The target is a thioredoxin-like fold domain-containing protein from Parapedobacter: MKRSFHYIGLVFAITILLFPEAQGQVKSIPIGELADSMRSQSKPALILITTEWCTYCQMQKAQLRKNADFQSASADFHFSEFDAETRDPIVFADTTYHFKNTGVSTGRHDLAYMLGNQHNRLAFPTWVLVNENLEIIFKYPGILKPSDLEALIGALRRDQTLKK

The starting binder is a nanobody (VHH) of 122 residues: QVQLVESGGGLVQPGGSLRLSCAASGFNIGDYEMTWVRQAPGKGPEWIADIIGVLVFFRDDSTKGRFTISRDNAKNTLYLQMTSLKPEDTALYYCTAALYDPKTGEPLKDYRGPGTQVTVSS

Modelled complex:
């Protein structure tokens, strides 16, 4: 009778020391507070113009929440989700903008139209980049894919690190 | 061989239009940041506009609304459509192509064409 000794293999539980990387998160600043934020921290601002009923806007927002490259870039830009159906007056670049009725229960904010219109139309979602003087650098009607956001963030980082 | 070649310049009267082309070979312009720059005699370069991915950045207020940048990736060609031309638009127009490291932001490639002359005169 031969008895075999079984090696009790010490399973090295590879305790991958998961140091959770401190992950910055992009927070939305109310659009009316954007100028003060840019004076406090001098960097460009990304504005995402939306409505509550816009399905593509919901898709864009969900994609942003899961995009680690976007969320980790909070130091590179100010961010504002701007509801185009906001009712309150808003001061932007020393001008007061108002909600404009287009029907009995319909309307849109004049600021959203001023920032985001293309050929006298405002699509949702619309992305707008403004510089530190609140001048519009670009507008893009539609969803930005993760690769588009990576390219945008890269350009913003280069712009902040280069002497003008 | 990497090459950028601009064309479409020439003499045009004030109020006229021109379409500049920048044909690229040896690389895919869709992977690069593409830019139109102009330089008048005795002046520094003026950046007109960039294309980065789907995003268009317009940097020069004097040409905004009159000039349109675009590209055709299938033809590997960058375009500048110019309208309402003024004598002040007289310059050498050239394109650039830049590639940056996405992690460090360091320039990896930076190409420039020889340019095409645009002269706006009566």
């Amino acid at each position: 009778m031969k008895r075999s000794f079984h090696y009790i293999g010490l399973v090295f539980a590879i305790t991958i020391l998961l140091f959770p990387e401190a992950q910055g998160q992009v927070k939305s600043i109310p659009i009316g507070e954007l100028a003060d934020s840019m004076r406090s921290q001098s960097k460009p601002a990304l504005i995402l113009i939306t409505t509550e009923w816009c399905t593509y806007c919901q898709m864009q927002k969900a994609q942003l929440r899961k995009n680690a490259d976007f969320q980790s870039a909070s130091a590179d830009f100010h961010f504002s989700e701007f509801d185009a159906e906001t009712r309150d007056p808003i001061v932007f670049a020393d001008t007061t903008y108002h909600f404009k009725n287009t029907g009995v229960s319909t309307g849109r904010h004049d600021l959203a139209y001023m920032l985001g219109n293309q050929h006298n139309r405002l699509a949702f979602p619309t992305w707008v980049l403004v510089n530190e003087n609140l001048e519009i650098i670009f507008k893009y009607p539609g969803i930005l894919k993760p690769s588009d956001l990576e390219a945008l963030i890269g350009a913003l980082r280069r712009d902040q690190t280069l002497k003008k | 061989q990497v090459q950028l070649v601009e064309s479409g310049g020439g003499l045009v009267q004030p109020g006229g239009s021109l379409r500049l082309s920048c044909a690229a070979s040896g690389f895919n312009i869709g992977d690069y940041e593409m830019t139109w720059v102009r330089q008048a005699p005795g002046k520094g370069p003026e950046w007109i506009a960039d294309i980065i991915g789907v995003l268009v950045f317009f940097r020069d207020d004097s040409t905004k609304g009159r000039f349109t940048i675009s590209r055709d990736n299938a033809k590997n060609t960058l375009y500048l459509q110019m309208t309402s031309l003024k004598p002040e638009d007289t310059a050498l127009y050239y394109c650039t192509a830049a590639l940056y490291d996405p992690k460090t932001g360091e320039p990896l490639k930076d190409y420039r064409g020889p340019g095409t002359q645009v002269t706006v005169s009566s």

The site spans a helix near the target's C-terminus, carrying D148, A151, L152 and R158, and a strand carrying I137, F138 and Y140. The nanobody's CDR2 residues I52, V54, L55 and F57 cover its largely hydrophobic surface. E33 in CDR1 forms a salt bridge with target R158, Y100 in CDR3 rests against the same arginine, and framework K64 hydrogen-bonds to the backbone of target I136.

Numbering is sequential along each chain, not by an antibody scheme, and all substitutions are in the binder. Each trial is compared with the baseline, the best design so far. All structures and binding outcomes here are predicted by computation, not measured at the bench.

Trial 1 makes G105N in CDR3, which greatly outperforms the starting design in silico and becomes the baseline. The glycine only grazes target R158. Asparagine lies against target G154 and R158, hydrogen-bonding to the arginine and to the G154 backbone. Having no side chain, G154 probably leaves the helix backbone open to a small amide.

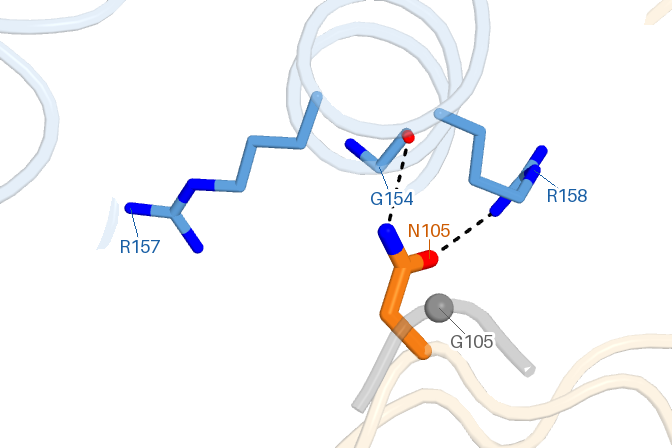
G105N beside target G154, R157 and R158, with the old side chain gray, the new one orange and target residues blue. Each close-up shows one of several predicted models, with close polar atoms joined by dashes; the text counts only contacts that most of the models share.

Trial 2, G53K in CDR2, outperforms the baseline in silico and is kept. Where glycine makes no lasting contact, lysine reaches target D148 and A151. Its methylene chain plausibly suits the alanine and its positive charge the aspartate, although no salt bridge appears.

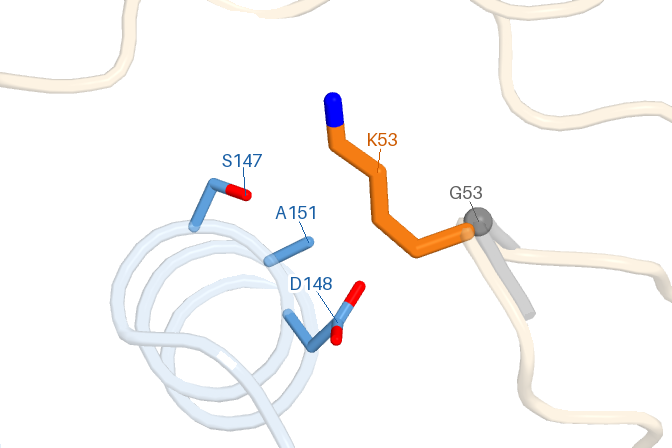
G53K beside target S147, D148 and A151.

Trial 3 combines E33Y/V54I/F57Y, underperforms badly in silico and is discarded. The complex cannot be modelled reliably, so the new contacts are unknown. E33Y removes the charge that pairs with target R158, V54I adds bulk at target Y140, and F57Y brings a hydroxyl to a hydrophobic patch. Any of these could contribute.

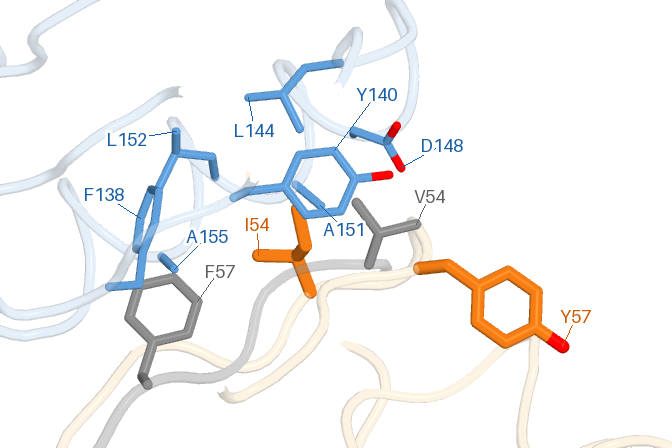
F57Y and V54I laid onto the earlier design's pose, near target F138, Y140 and L152.

In trial 4, V56I performs on a par with the baseline and is not adopted. Although it sits in CDR2, either side chain only brushes target I137 and F138, so the extra carbon apparently finds nothing to fill.

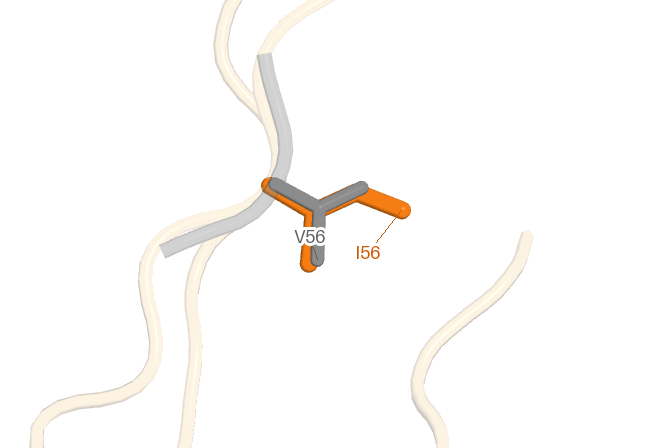
V56I, with no target residue close enough to draw.

Trial 5 introduces K53T/V54F/V56M and underperforms by a wide margin in silico, leaving the baseline in place. No dependable binding geometry emerges. Losing the lysine beside target D148 or crowding target Y140 with a phenyl ring could be responsible, but neither can be separated from the methionine at peripheral position 56.

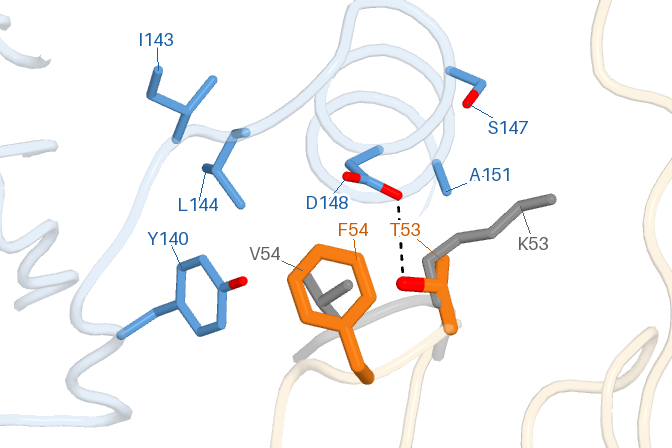
V54F and K53T near target Y140, D148 and A151.

Trial 6, K53Q, underperforms in silico, so lysine stays. Glutamine still meets target D148 but loses contact with A151 and carries no charge. Either difference may account for the decline.

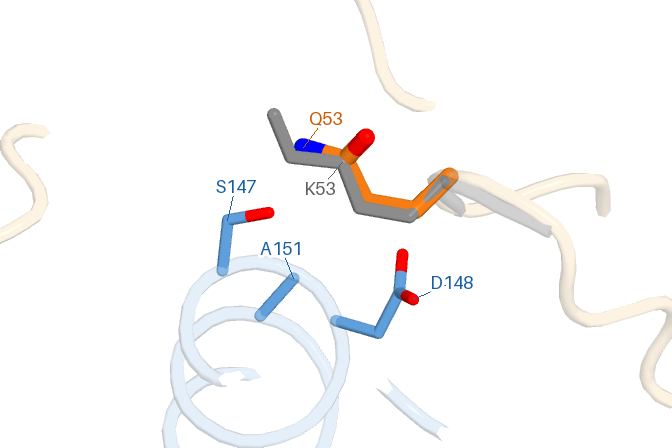
K53Q beside target S147, D148 and A151.

With K53R, trial 7 roughly matches the baseline, and lysine again stays. Arginine touches target S147 and A151, hydrogen-bonds to S147 and forms a salt bridge with D148, while binder V54 gains contact with D148. These additions bring no net predicted benefit, suggesting that a long cationic side chain reaching A151 already supplies what matters here.

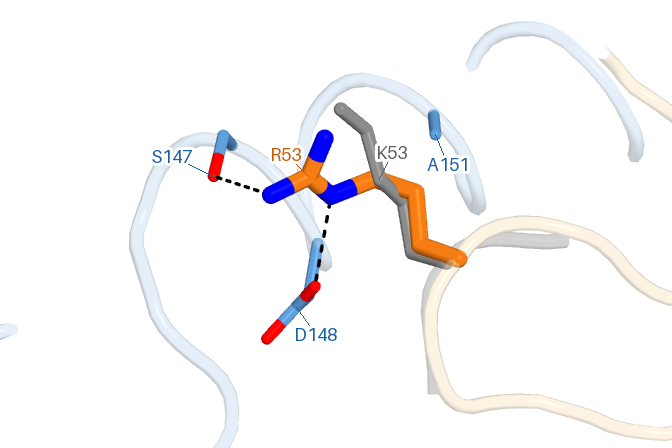
K53R beside target S147, D148 and A151.

Trial 8 makes E33I/I52F/Y100H, which severely underperforms in silico and is dropped. Both E33 and Y100 are partners of target R158, and phenylalanine enlarges the residue facing target A151. The variant has no trustworthy placement on the target, so weakened arginine contacts and crowding remain conjectures.

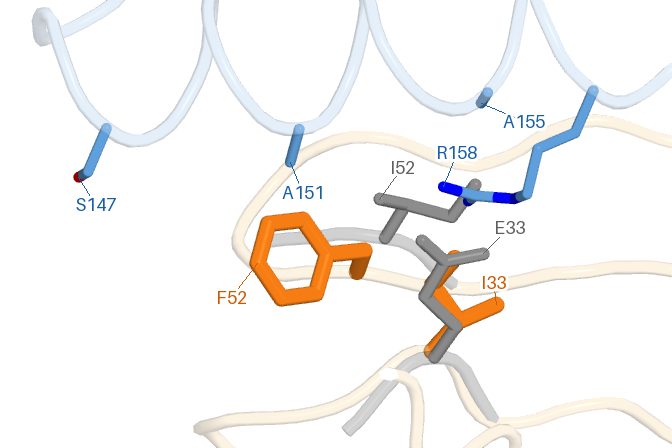
I52F and E33I laid onto the earlier design's pose, near target A151, A155 and R158.

In trial 9, V56I/F57I/P107L outperforms the baseline in silico, and all three substitutions are carried forward. F57 contacts target L129, I137, F138, L152 and L162, whereas the smaller isoleucine keeps only F138 and L162. Binder V54 gains contact with target D148, and binder R59 loses its packing against target L162. Position 56 stays marginal, and position 107 in CDR3 has no persistent contact before or after. The contacts do not readily explain the gain. V56I alone is neutral in trial 4, and the other two substitutions are not isolated.

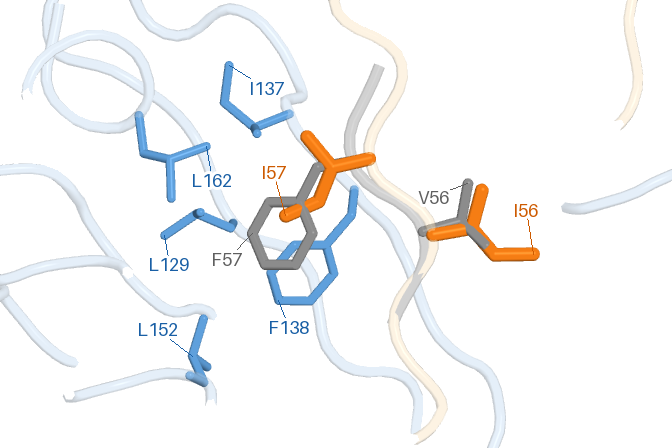
F57I and V56I near target I137, F138, L152 and L162.

Trial 10, N105S, underperforms the new baseline in silico and is set aside. Serine seems too short to do the amide's work: it loses the hydrogen bonds to target G154 and R158 and scarcely reaches either residue. New salt bridges from binder K103 to target D69 and E150 do not compensate.

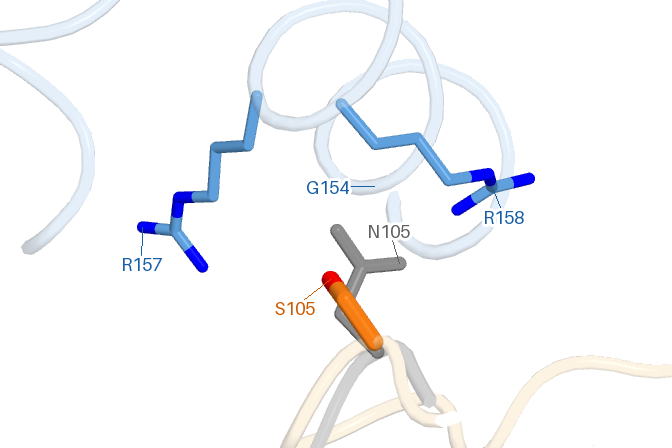
N105S beside target G154, R157 and R158.

Trial 11 tests I52R/L55P/I56R, which heavily underperforms in silico and is rejected. In the baseline, L55 nestles among target F138, Y140, L144 and L152, and I52 meets target A151. Proline could disrupt that packing and distort CDR2, while the arginines bring bulk and charge near nonpolar surface. Without a credible model of the complex, the cause stays unresolved.

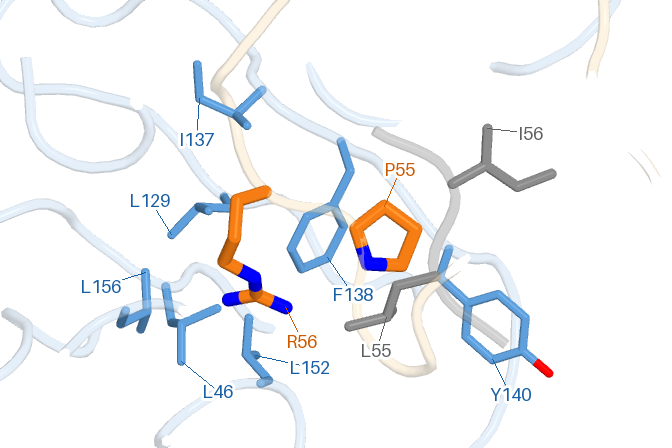
L55P and I56R laid onto the earlier design's pose, near target F138, Y140 and L152.

In trial 12, N105D underperforms in silico, and asparagine is retained. Aspartate forms a salt bridge with target R158 but gives up target G154, including the backbone hydrogen bond. Unlike asparagine, its side chain cannot donate to a carbonyl. Together with the glycine and serine results, this suggests that engaging G154 matters more than matching the arginine's charge.

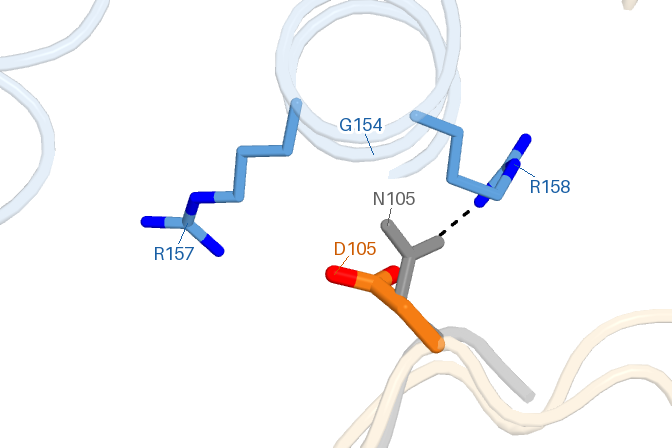
N105D beside target G154, R157 and R158.

Trial 13, F58D, comes out about level with the baseline and is not kept. This CDR2 phenylalanine only skims target I137, and aspartate makes no stable contact. Tolerance of so drastic a change suggests that the position contributes little to the interface.

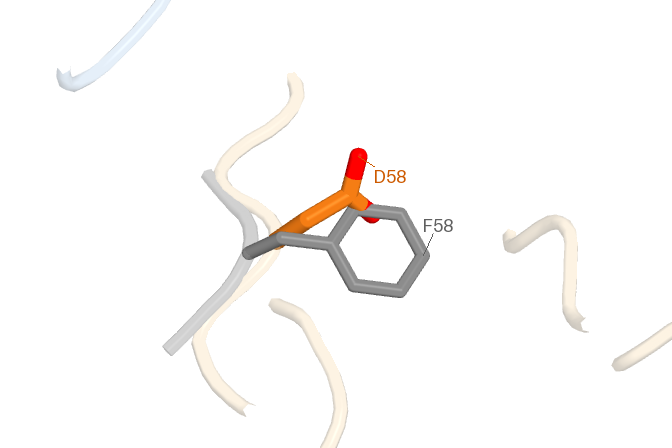
F58D, with no target residue close enough to draw.

D110S, in trial 14, makes no appreciable difference in silico, and the baseline stands. Neither side chain at this CDR3 position engages the target consistently.

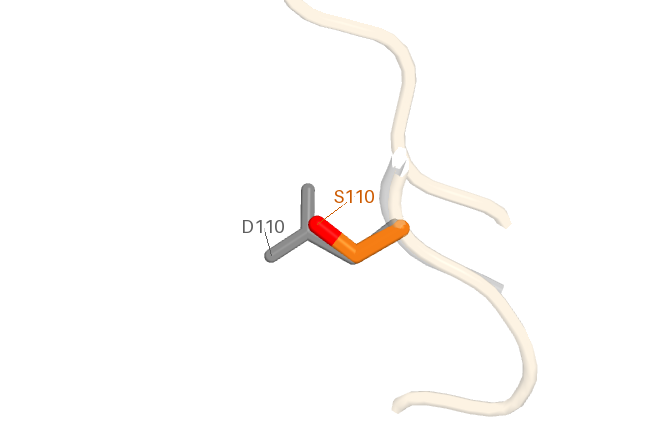
D110S, with no target residue close enough to draw.

Trial 15 applies E33D/K53G/I56V, markedly underperforms in silico and is discarded. The shorter acid still pairs with target R158, and position 56 remains peripheral, but glycine abandons target D148 and A151. Trial 2 makes K53G a likely contributor, although the other substitutions may add to the loss.

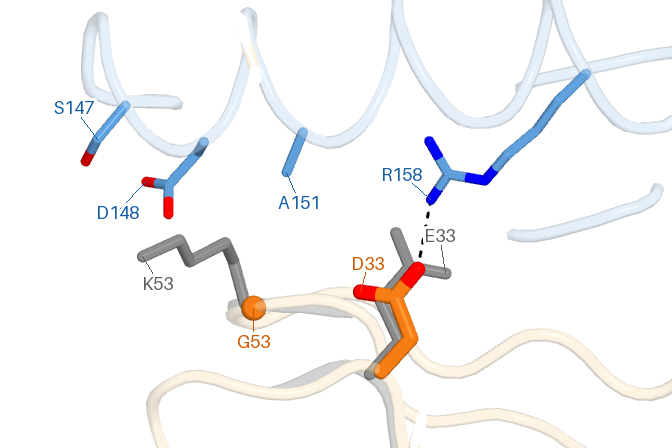
K53G and E33D near target D148, A151 and R158.

Trial 17 is preceded by trial 16, in which V54Y/R59Y/P102N greatly underperforms in silico and is not carried forward. In the baseline, V54 fits against target Y140 and D148, R59 forms a salt bridge with target D159 and a hydrogen bond with T161, and P102 in CDR3 leans on target E150. The substitutions put all of these at risk, but the resulting complex is too uncertain to show which loss matters.

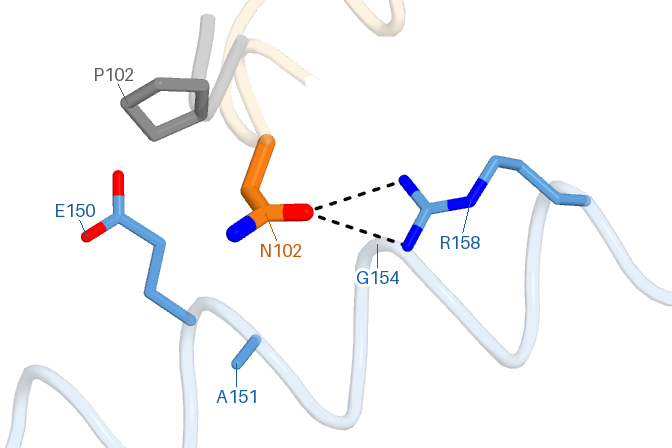
P102N near target E150, A151, G154 and R158.

Trial 17 makes I56V alone and essentially ties with the baseline, so isoleucine remains. Both residues make only glancing contact with target I137 and F138. This agrees with trial 4 and makes I56V an unlikely cause of the loss in trial 15.

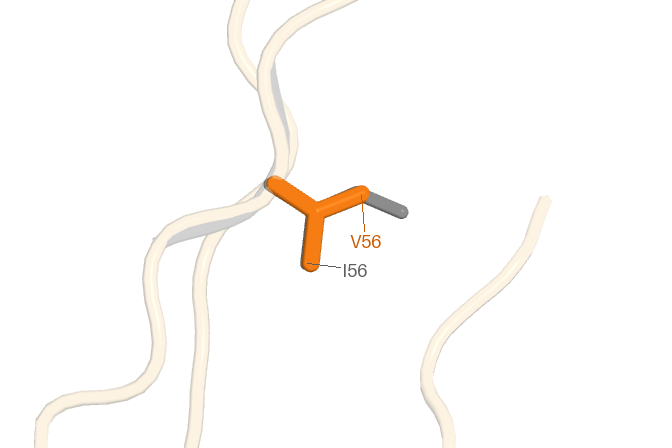
I56V, with no target residue close enough to draw.

In trial 18, V54N underperforms sharply in silico, and valine stays. Asparagine still touches target Y140 and exchanges packing against target D148 for a hydrogen bond. That bond probably fails to repay the cost of stripping water from an amide in a space suited to a nonpolar side chain.

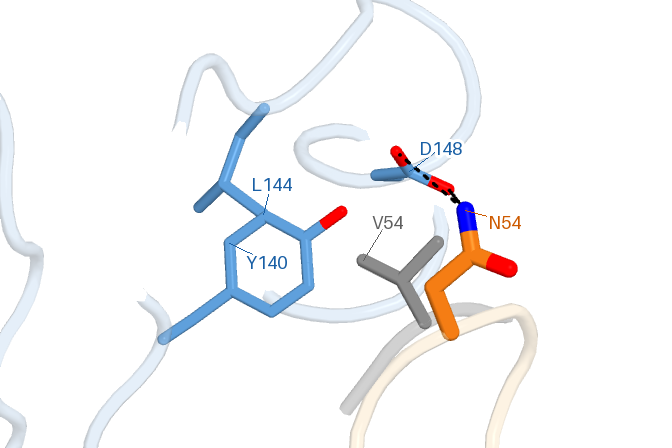
V54N beside target Y140, L144 and D148.

The best design overall comes from trial 9 and carries G53K/V56I/F57I/G105N/P107L. It far outperforms the starting nanobody in silico, and its interface is predicted with moderate confidence.

Its sequence is: QVQLVESGGGLVQPGGSLRLSCAASGFNIGDYEMTWVRQAPGKGPEWIADIIKVLIIFRDDSTKGRFTISRDNAKNTLYLQMTSLKPEDTALYYCTAALYDPKTNELLKDYRGPGTQVTVSS

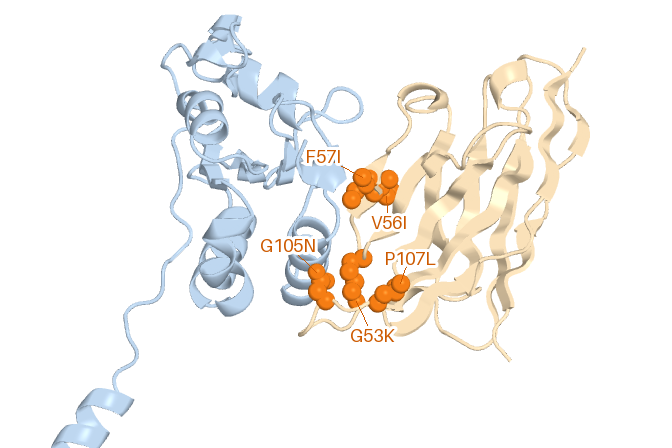
The final complex, with the target pale blue, the binder pale orange and side chains that differ from the start as orange spheres.

Against this target, the predictions favor an aliphatic CDR2 core: I52 on target A151, V54 on Y140 and D148, L55 among F138, Y140, L144 and L152, and I57 on F138 and L162. Around it they favor lysine or arginine at binder position 53, beside target D148, and asparagine at 105, engaging both the target's G154 backbone and R158. Single substitutions support the preferences at 53, 54 and 105. The rest of the core is inferred from modelled contacts and combined substitutions, as are the roles of binder E33 and Y100 at target R158, binder R59 at target D159 and T161, and binder P102 at target E150. Binder positions 56, 58 and 110 tolerate the single changes tried.

The predictions disfavor glycine or glutamine at 53, asparagine at 54, and glycine, serine or aspartate at 105. They also disfavor the combinations that put larger aromatic rings, or proline and arginine, into the CDR2 core. An added hydrogen bond or salt bridge is not by itself a reason to expect tighter binding, especially when it costs existing packing.